Side-chain swaps in a nanobody against a bacterial ammonia monooxygenase

The starting design was a 115-residue nanobody, modelled with its CDR1 and CDR3 loops lying against strands and neighboring loops of a bacterial ammonia monooxygenase.

Target sequence: MQENNESPSVIEDGAWLSFACPHCHVWVTVHRPEVNCGIFRHGVFRETGQPVPPHASQPDCEQWHATDQIWGCGKPFRLSRGAGGVDDGFRVDICDYI

Starting nanobody: QVQLVESGGGLVQAGGSLRLSCAASGFPFSLNQMYWYRQAPGKEREWVAAINDDGSSTEYADSVKGRFTISRDNAKNTVYLQMNSLKPEDTAVYYCYVILSSGYWGQGTQVTVSA

Predicted structure:
């Protein structure tokens, strides 16, 4: 049971969270969510600079990635604070397309 | 607040050189790739160069390879674009760019290359 005893995978620097994408390991920097948890898709559209919507469907994300429309793998992750709240910092986890 | 401030643009004759700077703040600069783009009058914004977080990897658009060099100084939170052998077609507003949760642009700096 080797889980939360390892070093946190998320670096917090002011309003920014940086970590390796749990799916593709590419380094990611996102703005800290206003609540303690946040749903994301790993992607920013190349043409517009806009993020992939956090609840975008799996078929859409897969198509955007496969046709090279986004920087990122298109897969979902969730950022949340640990059980101790602000004092525990953030963690990143793979989540479903929700 | 993410802030990218370009400088170093100006008027230069063909064959000349300029060095652009982009001072960055409000995000973890040393952890992120940086990009230069440019936009000529009446044209779409086009990619020019990219540099990874520690400066060990760079990429260039074919139109500028061998003439432009991107570099960075993480201690100064600054990315640079050295532009040599300038041509009139290099005339554009040059923008610094970073991809975080969204794409963020600087205000741009004008480069004008006269014949």
């Amino acid at each position: 049971m080797q889980e939360n005893n390892e070093s946190p995978s998320v670096i917090e620097d002011g309003a920014w969270l940086s970590f390796a994408c749990p799916h593709c390991h590419v380094w990611v920097t996102v703005h800290r969510p206003e609540v303690n948890c946040g749903i994301f898709r790993h992607g920013v559209f190349r043409e517009t600079g806009q993020p992939v919507p956090p609840h975008a469907s799996q078929p859409d994300c897969e198509q955007w990635h496969a046709t090279d429309q986004i920087w990122g793998c298109g897969k979902p992750f969730r950022l949340s604070r640990g059980a101790g709240g602000v004092d525990d910092g953030f963690r990143v986890d793979i989540c479903d397309y929700i | 607040q993410v802030q990218l401030v370009e400088s170093g643009g100006g008027l230069v004759q063909a064959g000349g050189s300029l060095r652009l700077s982009c001072a960055a703040s409000g995000f973890p600069f040393s952890l992120n790739q940086m990009y230069w783009y440019r936009q000529a009058p009446g044209k779409e914004r086009e990619w020019v160069a990219a540099i990874n977080d520690d400066g060990s990897s760079t990429e260039y658009a074919d139109s500028v390879k061998g003439r432009f060099t991107i570099s960075r100084d993480n201690a100064k939170n600054t990315v640079y674009l050295q532009m040599n052998s300038l041509k009139p077609e290099d005339t554009a507003v040059y923008y610094c760019y970073v991809i975080l949760s969204s794409g963020y642009w600087g205000q741009g700096t004008q480069v004008t290359v006269s014949a």

Residues are numbered sequentially along each chain, not by an antibody scheme. Every structure and outcome here was computed, and no affinity was measured.

The target's Trp16 was surrounded by nanobody residues Val2, Phe27, Pro28 and Leu100, and hydrogen-bonded to the backbone of Gly26. The target's Thr29 touched Pro28 and Leu100, hydrogen-bonded to Asn32 and paired backbone to backbone with Ser101. Nanobody Leu31 rested on target Trp27. On the target's loops, nanobody Ile99 lay against Val44 and Trp71, and Gly103 formed a main-chain hydrogen bond with Gly49. Each candidate was built from the best design so far, called the template, and compared with it.

The first candidate, P28F/N32F/S101P, came out behind in the prediction. It had no reliable pose. All three swaps altered residues touching the target's Thr29: phenylalanine cannot replace the side-chain hydrogen bond of Asn32, and proline lacks a backbone NH. Lost hydrogen bonding was a plausible cause, though the swaps could not be judged separately.

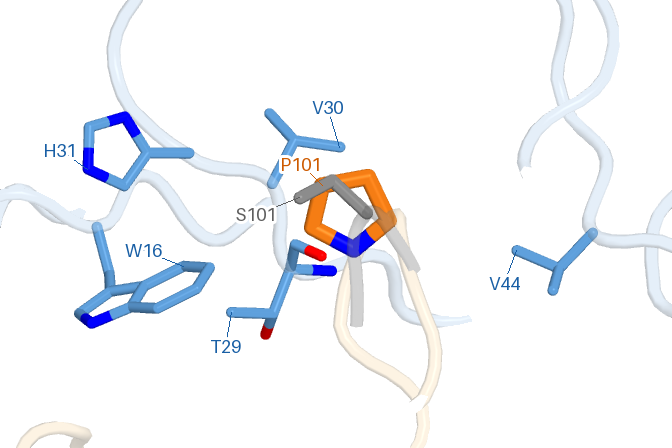
S101P laid onto the template's pose near target Trp16, Thr29 and Val30, with the old side chain gray, the new one orange and target residues blue. Here and below, any dashes link polar atoms that lie close in one sampled model; the text follows the consensus of the predictions, so the two can differ.

L100H was computed to be unfavorable. Leu100 had packed against the target's Trp16 and Thr29, and with histidine there the nanobody could not be placed with confidence. A flat, polar ring was probably a poor substitute for a nonpolar side chain beside the tryptophan.

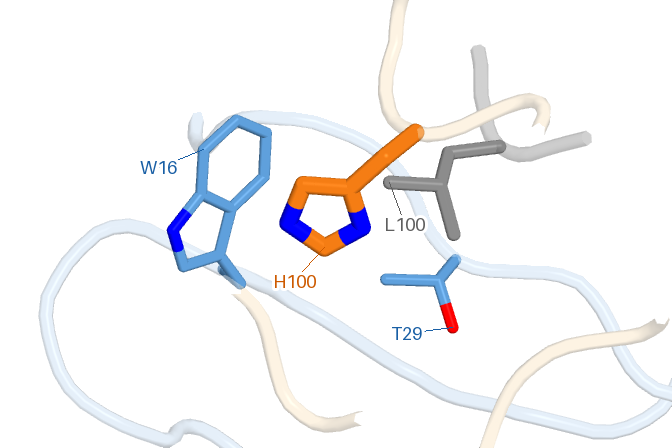
L100H beside target Trp16 and Thr29.

For S101P/S102E, predicted affinity was lower. No dependable pose emerged. Proline again may have disturbed the backbone pairing with the target's Thr29, while glutamate added a charge where Ser102 had only grazed the target's Gly49 and Pro51. Either could have contributed.

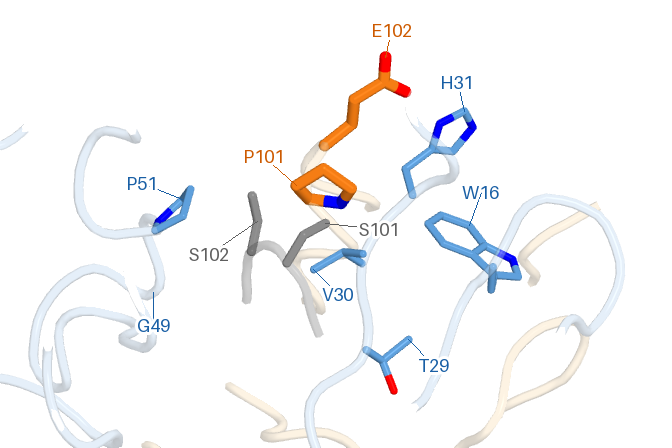
S101P/S102E with target Thr29, Val30, Gly49 and Pro51.

Q33F/I99A was inferior by the score. Gln33 had made no lasting contact, whereas Ile99 had packed against the target's Val44 and Trp71. Alanine would leave much of that hydrophobic surface uncovered, which made it the likelier culprit, but the swaps came together and the resulting pose was uncertain.

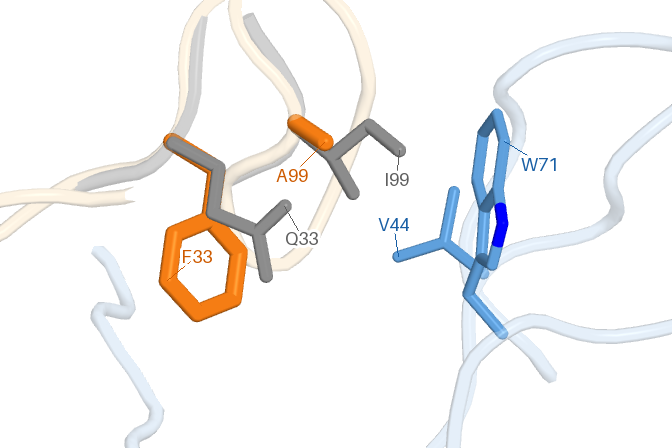
Q33F/I99A laid onto the template's pose, with target Val44 and Trp71.

Y97V came out about level in the prediction. Tyr97 had only brushed the target's Gly49 and Trp71, and valine made no consistent contact. Elsewhere, nanobody Tyr37 gained a hydrogen bond to the backbone of target Arg46, Trp47 met target Trp71, and Ser101 hydrogen-bonded to target Glu34. These contacts brought no net advantage, and the starting design remained the template.

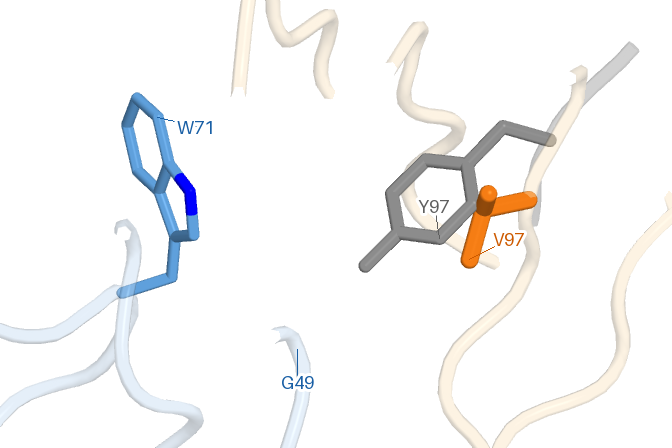
Y97V near target Gly49 and Trp71.

D53N/S101N was computed to be favorable. Asn101 kept the backbone bond to the target's Thr29 and the packing on Val30, and also reached His31. Position 53, in CDR2, had no stable contact before or after, although the swap removed a negative charge facing a target with many acidic residues. Either effect might have helped, and both swaps entered the template.

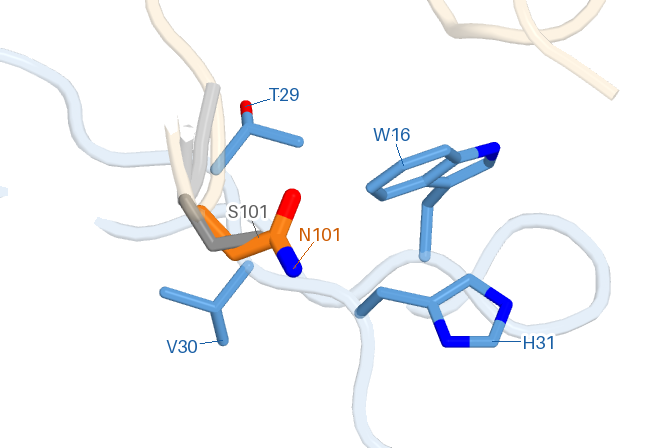
S101N beside target Thr29, Val30 and His31.

With P28I/L31V/I99F, predicted affinity was far lower. The model gave no trustworthy pose. In the template, Pro28 lay on the target's Trp16 and Thr29, Leu31 now touched Ile11, and Ile99 met Val44 and Trp71. All the replacements were hydrophobic, so shape was the likely problem, perhaps a phenyl ring crowding the space at 99. No single swap could be blamed.

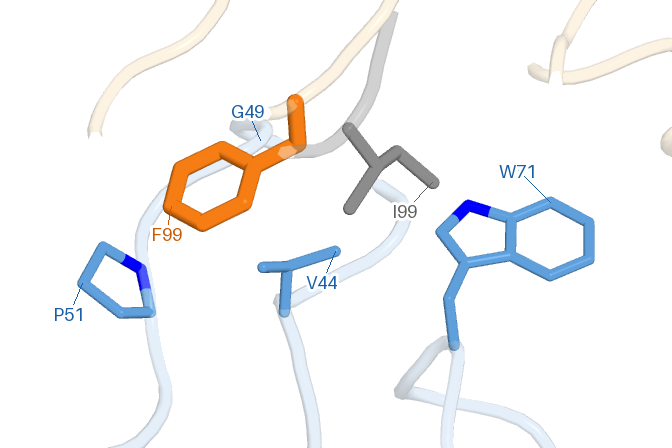
I99F among target Val44, Gly49, Pro51 and Trp71.

S102D came out behind in the prediction. Although Ser102 made only glancing contact with the target's Gly49 and Pro51, aspartate left the pose unresolved. So little contact did not explain the result, but a carboxylate may have been costly to bring near the target without a positive partner.

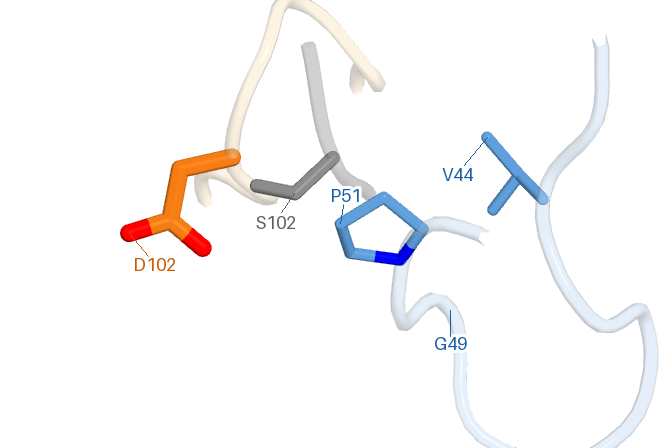
S102D near target Val44, Gly49 and Pro51.

By the score, G103P was inferior to the template. Gly103 had bonded through its backbone to the target's Gly49, and the proline variant had no convincing pose. Proline removes the amide hydrogen and restricts the main chain, and either change could have upset this close approach.

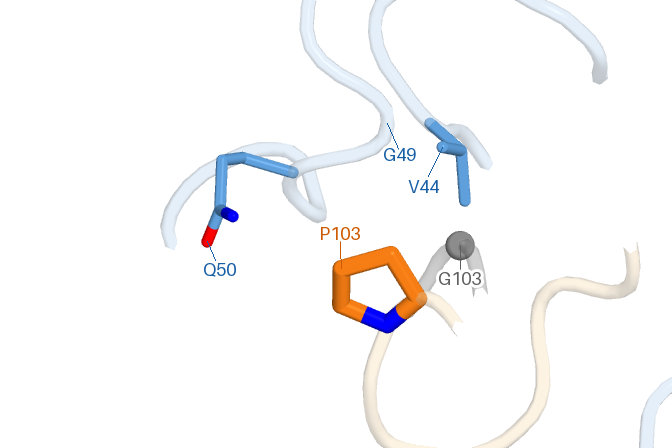
G103P near target Val44, Gly49 and Gln50.

L31V/G103P was also computed to be unfavorable. This time a pose was obtained. Val31 packed against the target's Trp27, where Leu31 had touched Ile11, and Pro103 merely skimmed the target's Gly49 without the backbone bond. Since G103P had already lost on its own, it could account for the outcome, leaving the effect of L31V unclear.

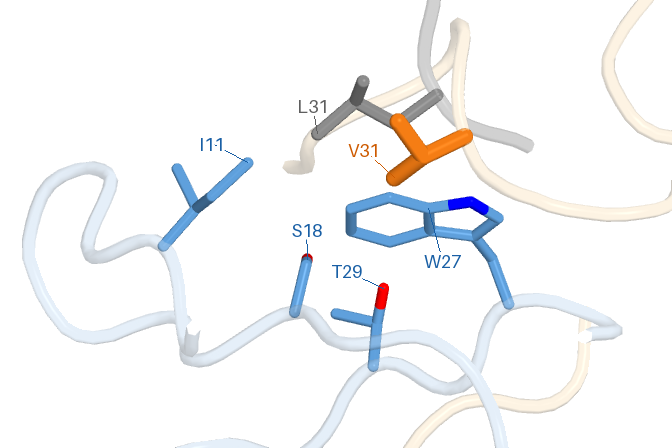
L31V among target Ile11, Ser18, Trp27 and Thr29.

P28Y/Y35E/N101K came out far behind in the prediction. Its placement on the target was uncertain. Glutamate replaced the aromatic ring that Tyr35 had set against the target's Trp71, tyrosine added bulk by Trp16, and lysine put a long, charged chain by Val30 and His31. Crowding and charge near nonpolar surfaces were both possible causes.

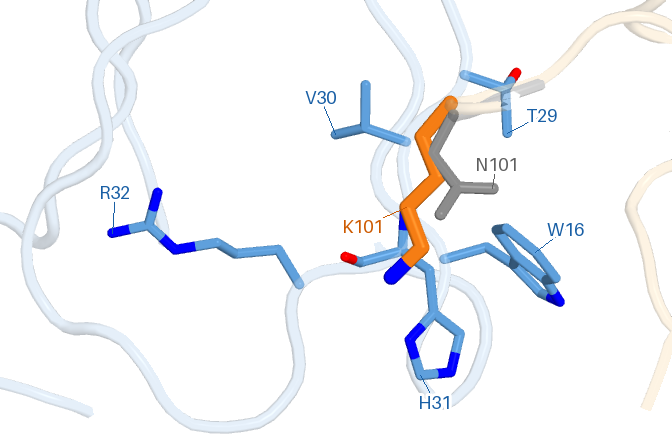
N101K laid onto the template's pose, with target Thr29, Val30, His31 and Arg32.

Predicted affinity was much lower for F27K/N101W/Y104M. Phe27 and Tyr104 had both packed against the target's Trp16, so this candidate removed aromatic neighbors of that residue while placing a large indole at the backbone pairing with Thr29. With no credible pose, the costs could not be separated.

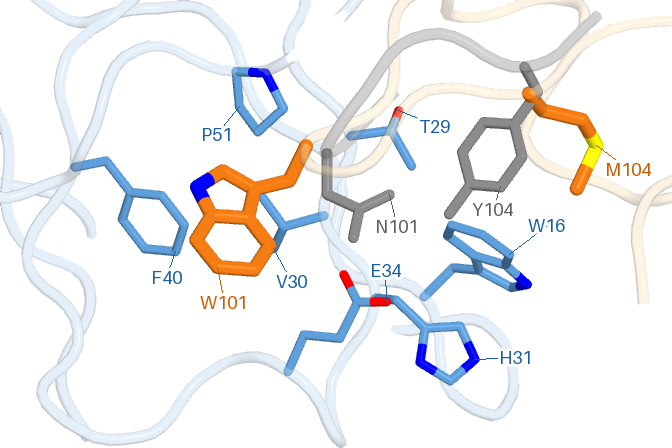
N101W/Y104M with target Trp16, Thr29, Val30 and His31.

P28Y/N32L/N101M was markedly inferior by the score. It too lacked a reliable pose. Leucine could not supply the side-chain hydrogen bond from Asn32 to the target's Thr29, and larger residues arrived at 28 and 101, which also touched that threonine. Long or bulky residues at 101 had repeatedly accompanied heavy losses, though always alongside other swaps.

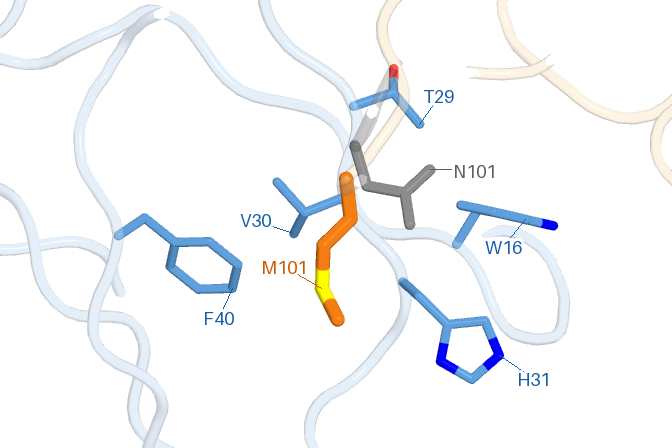
N101M near target Thr29, Val30, His31 and Phe40.

Q33W/D54S/N101G came out ahead in the prediction. Trp33 packed against the target's Val26, where glutamine had made no lasting contact. Gly101 gave up the packing on the target's Val30 and His31 but kept the backbone bond to Thr29, suggesting that the main chain mattered most there. D54S removed another negative charge without making a contact, and Tyr104 lost touch with the target's Trp16. The new tryptophan packing was an appealing explanation, but it was not isolated. All three swaps joined the template.

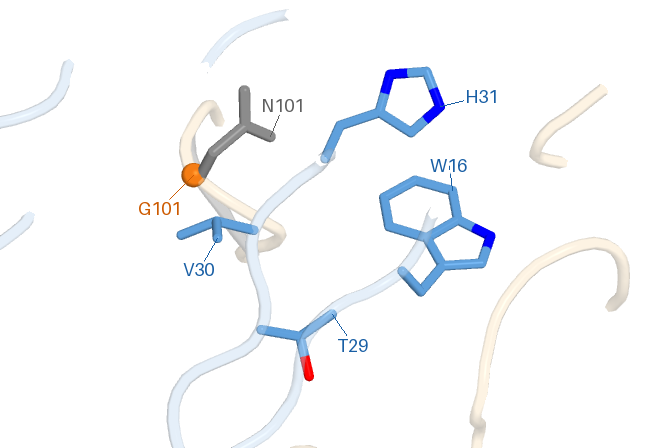
N101G beside target Trp16, Thr29, Val30 and His31.

N53H was computed to be unfavorable. Asn53 had lightly touched the target's Trp27, and histidine packed against it more fully. The contacts therefore did not explain the loss, and a closer touch was no guarantee of a better prediction. Asparagine stayed.

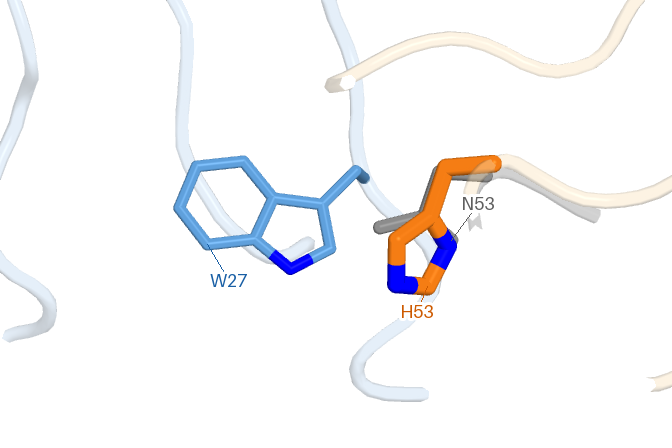
N53H beside target Trp27.

For P28I, predicted affinity was much higher. Pro28 had rested on the target's Trp16, whereas Ile28 packed against Asp13 and hydrogen-bonded to it through the backbone. Replacing proline frees a backbone NH, which probably allowed that bond. Leu100 also gained a backbone hydrogen bond to the target's Trp16, while Gly26 lost its bond to Trp16, Phe27 lost its packing there, and Tyr97 left the target's Gly49.

This candidate became the template. The same swap had been part of a heavy loss with L31V and I99F on an earlier template, which showed how a group can conceal a useful member. Phenylalanine and tyrosine would also have freed the NH, but had appeared only in losing combinations.

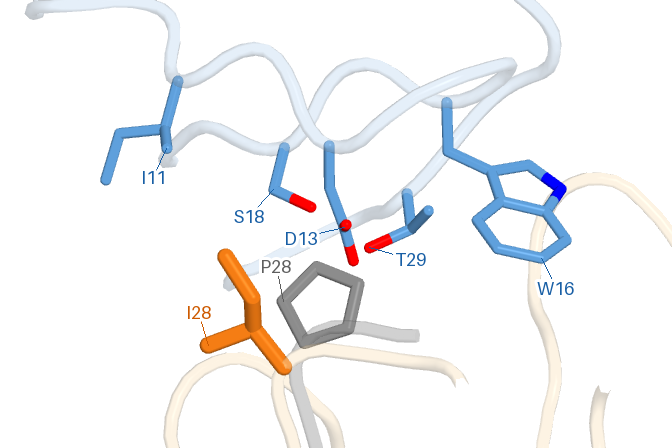
P28I among target Ile11, Asp13, Trp16 and Thr29.

S102D/G103S was far inferior by the score. The nanobody shifted on the target. Ser102 had grazed the target's His31, Gly49 and Pro51, and Asp102 kept only a faint touch on His31. Ser103 still hydrogen-bonded to the backbone of Gly49, but the main-chain pairing made by glycine was gone. The result fitted the earlier losses at both positions and suggested that this stretch tolerated little change.

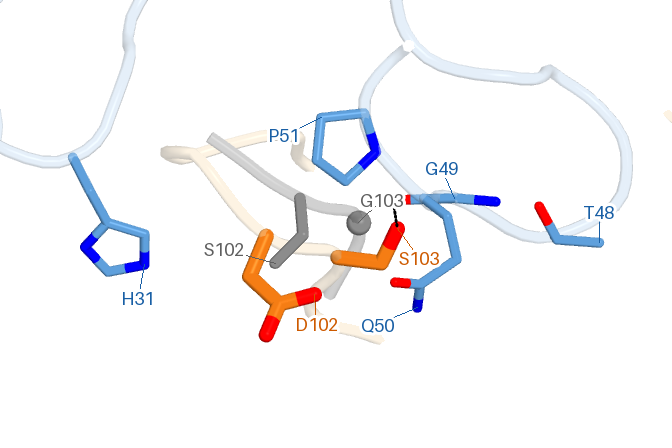
S102D/G103S near target His31, Gly49 and Pro51.

S57R/G101S came out well behind in the prediction, by a large margin. No dependable pose was found. Ser57 had made no regular contact, and serine at 101 had paired with the target's Thr29 in the starting design, so the contacts offered no clear cause. The revised interface may have depended on glycine, or the arginine may have been disruptive.

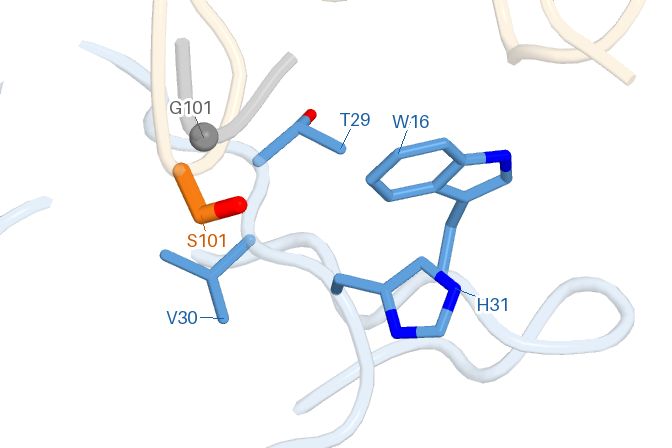
G101S beside target Trp16, Thr29, Val30 and His31.

G26R/L100I was computed to be strongly unfavorable. Gly26 by now only brushed the target's Trp16, while Leu100 packed against Trp16 and Thr29 and bonded to Trp16 through its backbone. Isoleucine branches closer to the main chain and may have spoiled that fit, although arginine in place of a flexible glycine could also have interfered. The pose was too uncertain to tell.

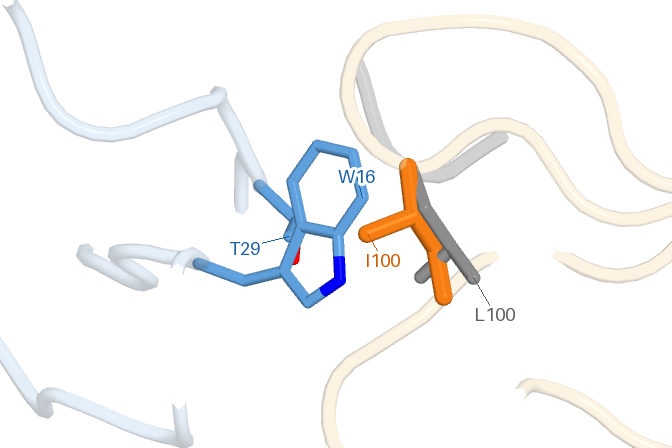
L100I beside target Trp16 and Thr29.

The best design overall was the template that carried P28I/Q33W/D53N/D54S/S101G. It came out far ahead of the starting design in the prediction, with a confidently modelled interface.

Final nanobody: QVQLVESGGGLVQAGGSLRLSCAASGFIFSLNWMYWYRQAPGKEREWVAAINNSGSSTEYADSVKGRFTISRDNAKNTVYLQMNSLKPEDTAVYYCYVILGSGYWGQGTQVTVSA

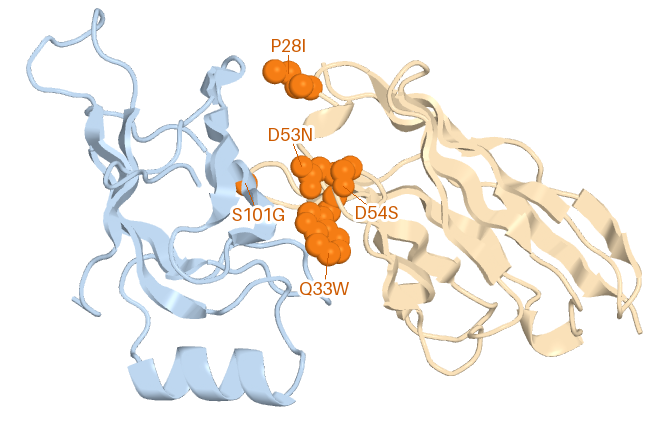
The whole final complex, with the target pale blue, the nanobody pale orange and side chains that differ from the start as orange spheres.

Against this target, the predictions favored main-chain hydrogen bonds supported by well-fitting hydrophobic side chains. In CDR3, that meant Ile99 on the target's Val44 and Trp71, Leu100 on Trp16 and Thr29, a small residue at 101 pairing with Thr29 (glycine in the best design), uncharged Ser102, and Gly103 pairing with Gly49.

In CDR1, they favored isoleucine at 28, whose backbone could bond to the target's Asp13, the clearest gain from any single swap. The best design also used Leu31 against the target's Ile11, Ser18 and Trp27, polar Asn32 for the bond to Thr29, and aromatic Trp33 and Tyr35 against Val26 and Trp71, respectively. In CDR2, neutral residues at 53 and 54 accompanied gains, with Asn53 ending up on the target's Trp27. From the framework, Val2 met the target's Trp16, Trp47 met Trp71, and Tyr37 hydrogen-bonded to Trp71 and the backbone of Arg46. Nanobody Glu44 remained near the target's Glu47, a possible repulsion that was never tested.

The predictions disfavored histidine at 53 or 100, aspartate at 102 and proline at 103, each of which lost on its own. On the weaker evidence of combined swaps, they also argued against proline or long side chains at 101, serine at 103, resizing Ile99, reshaping Leu100, and giving up the polar side chain at 32 or the aromatic ring at 35.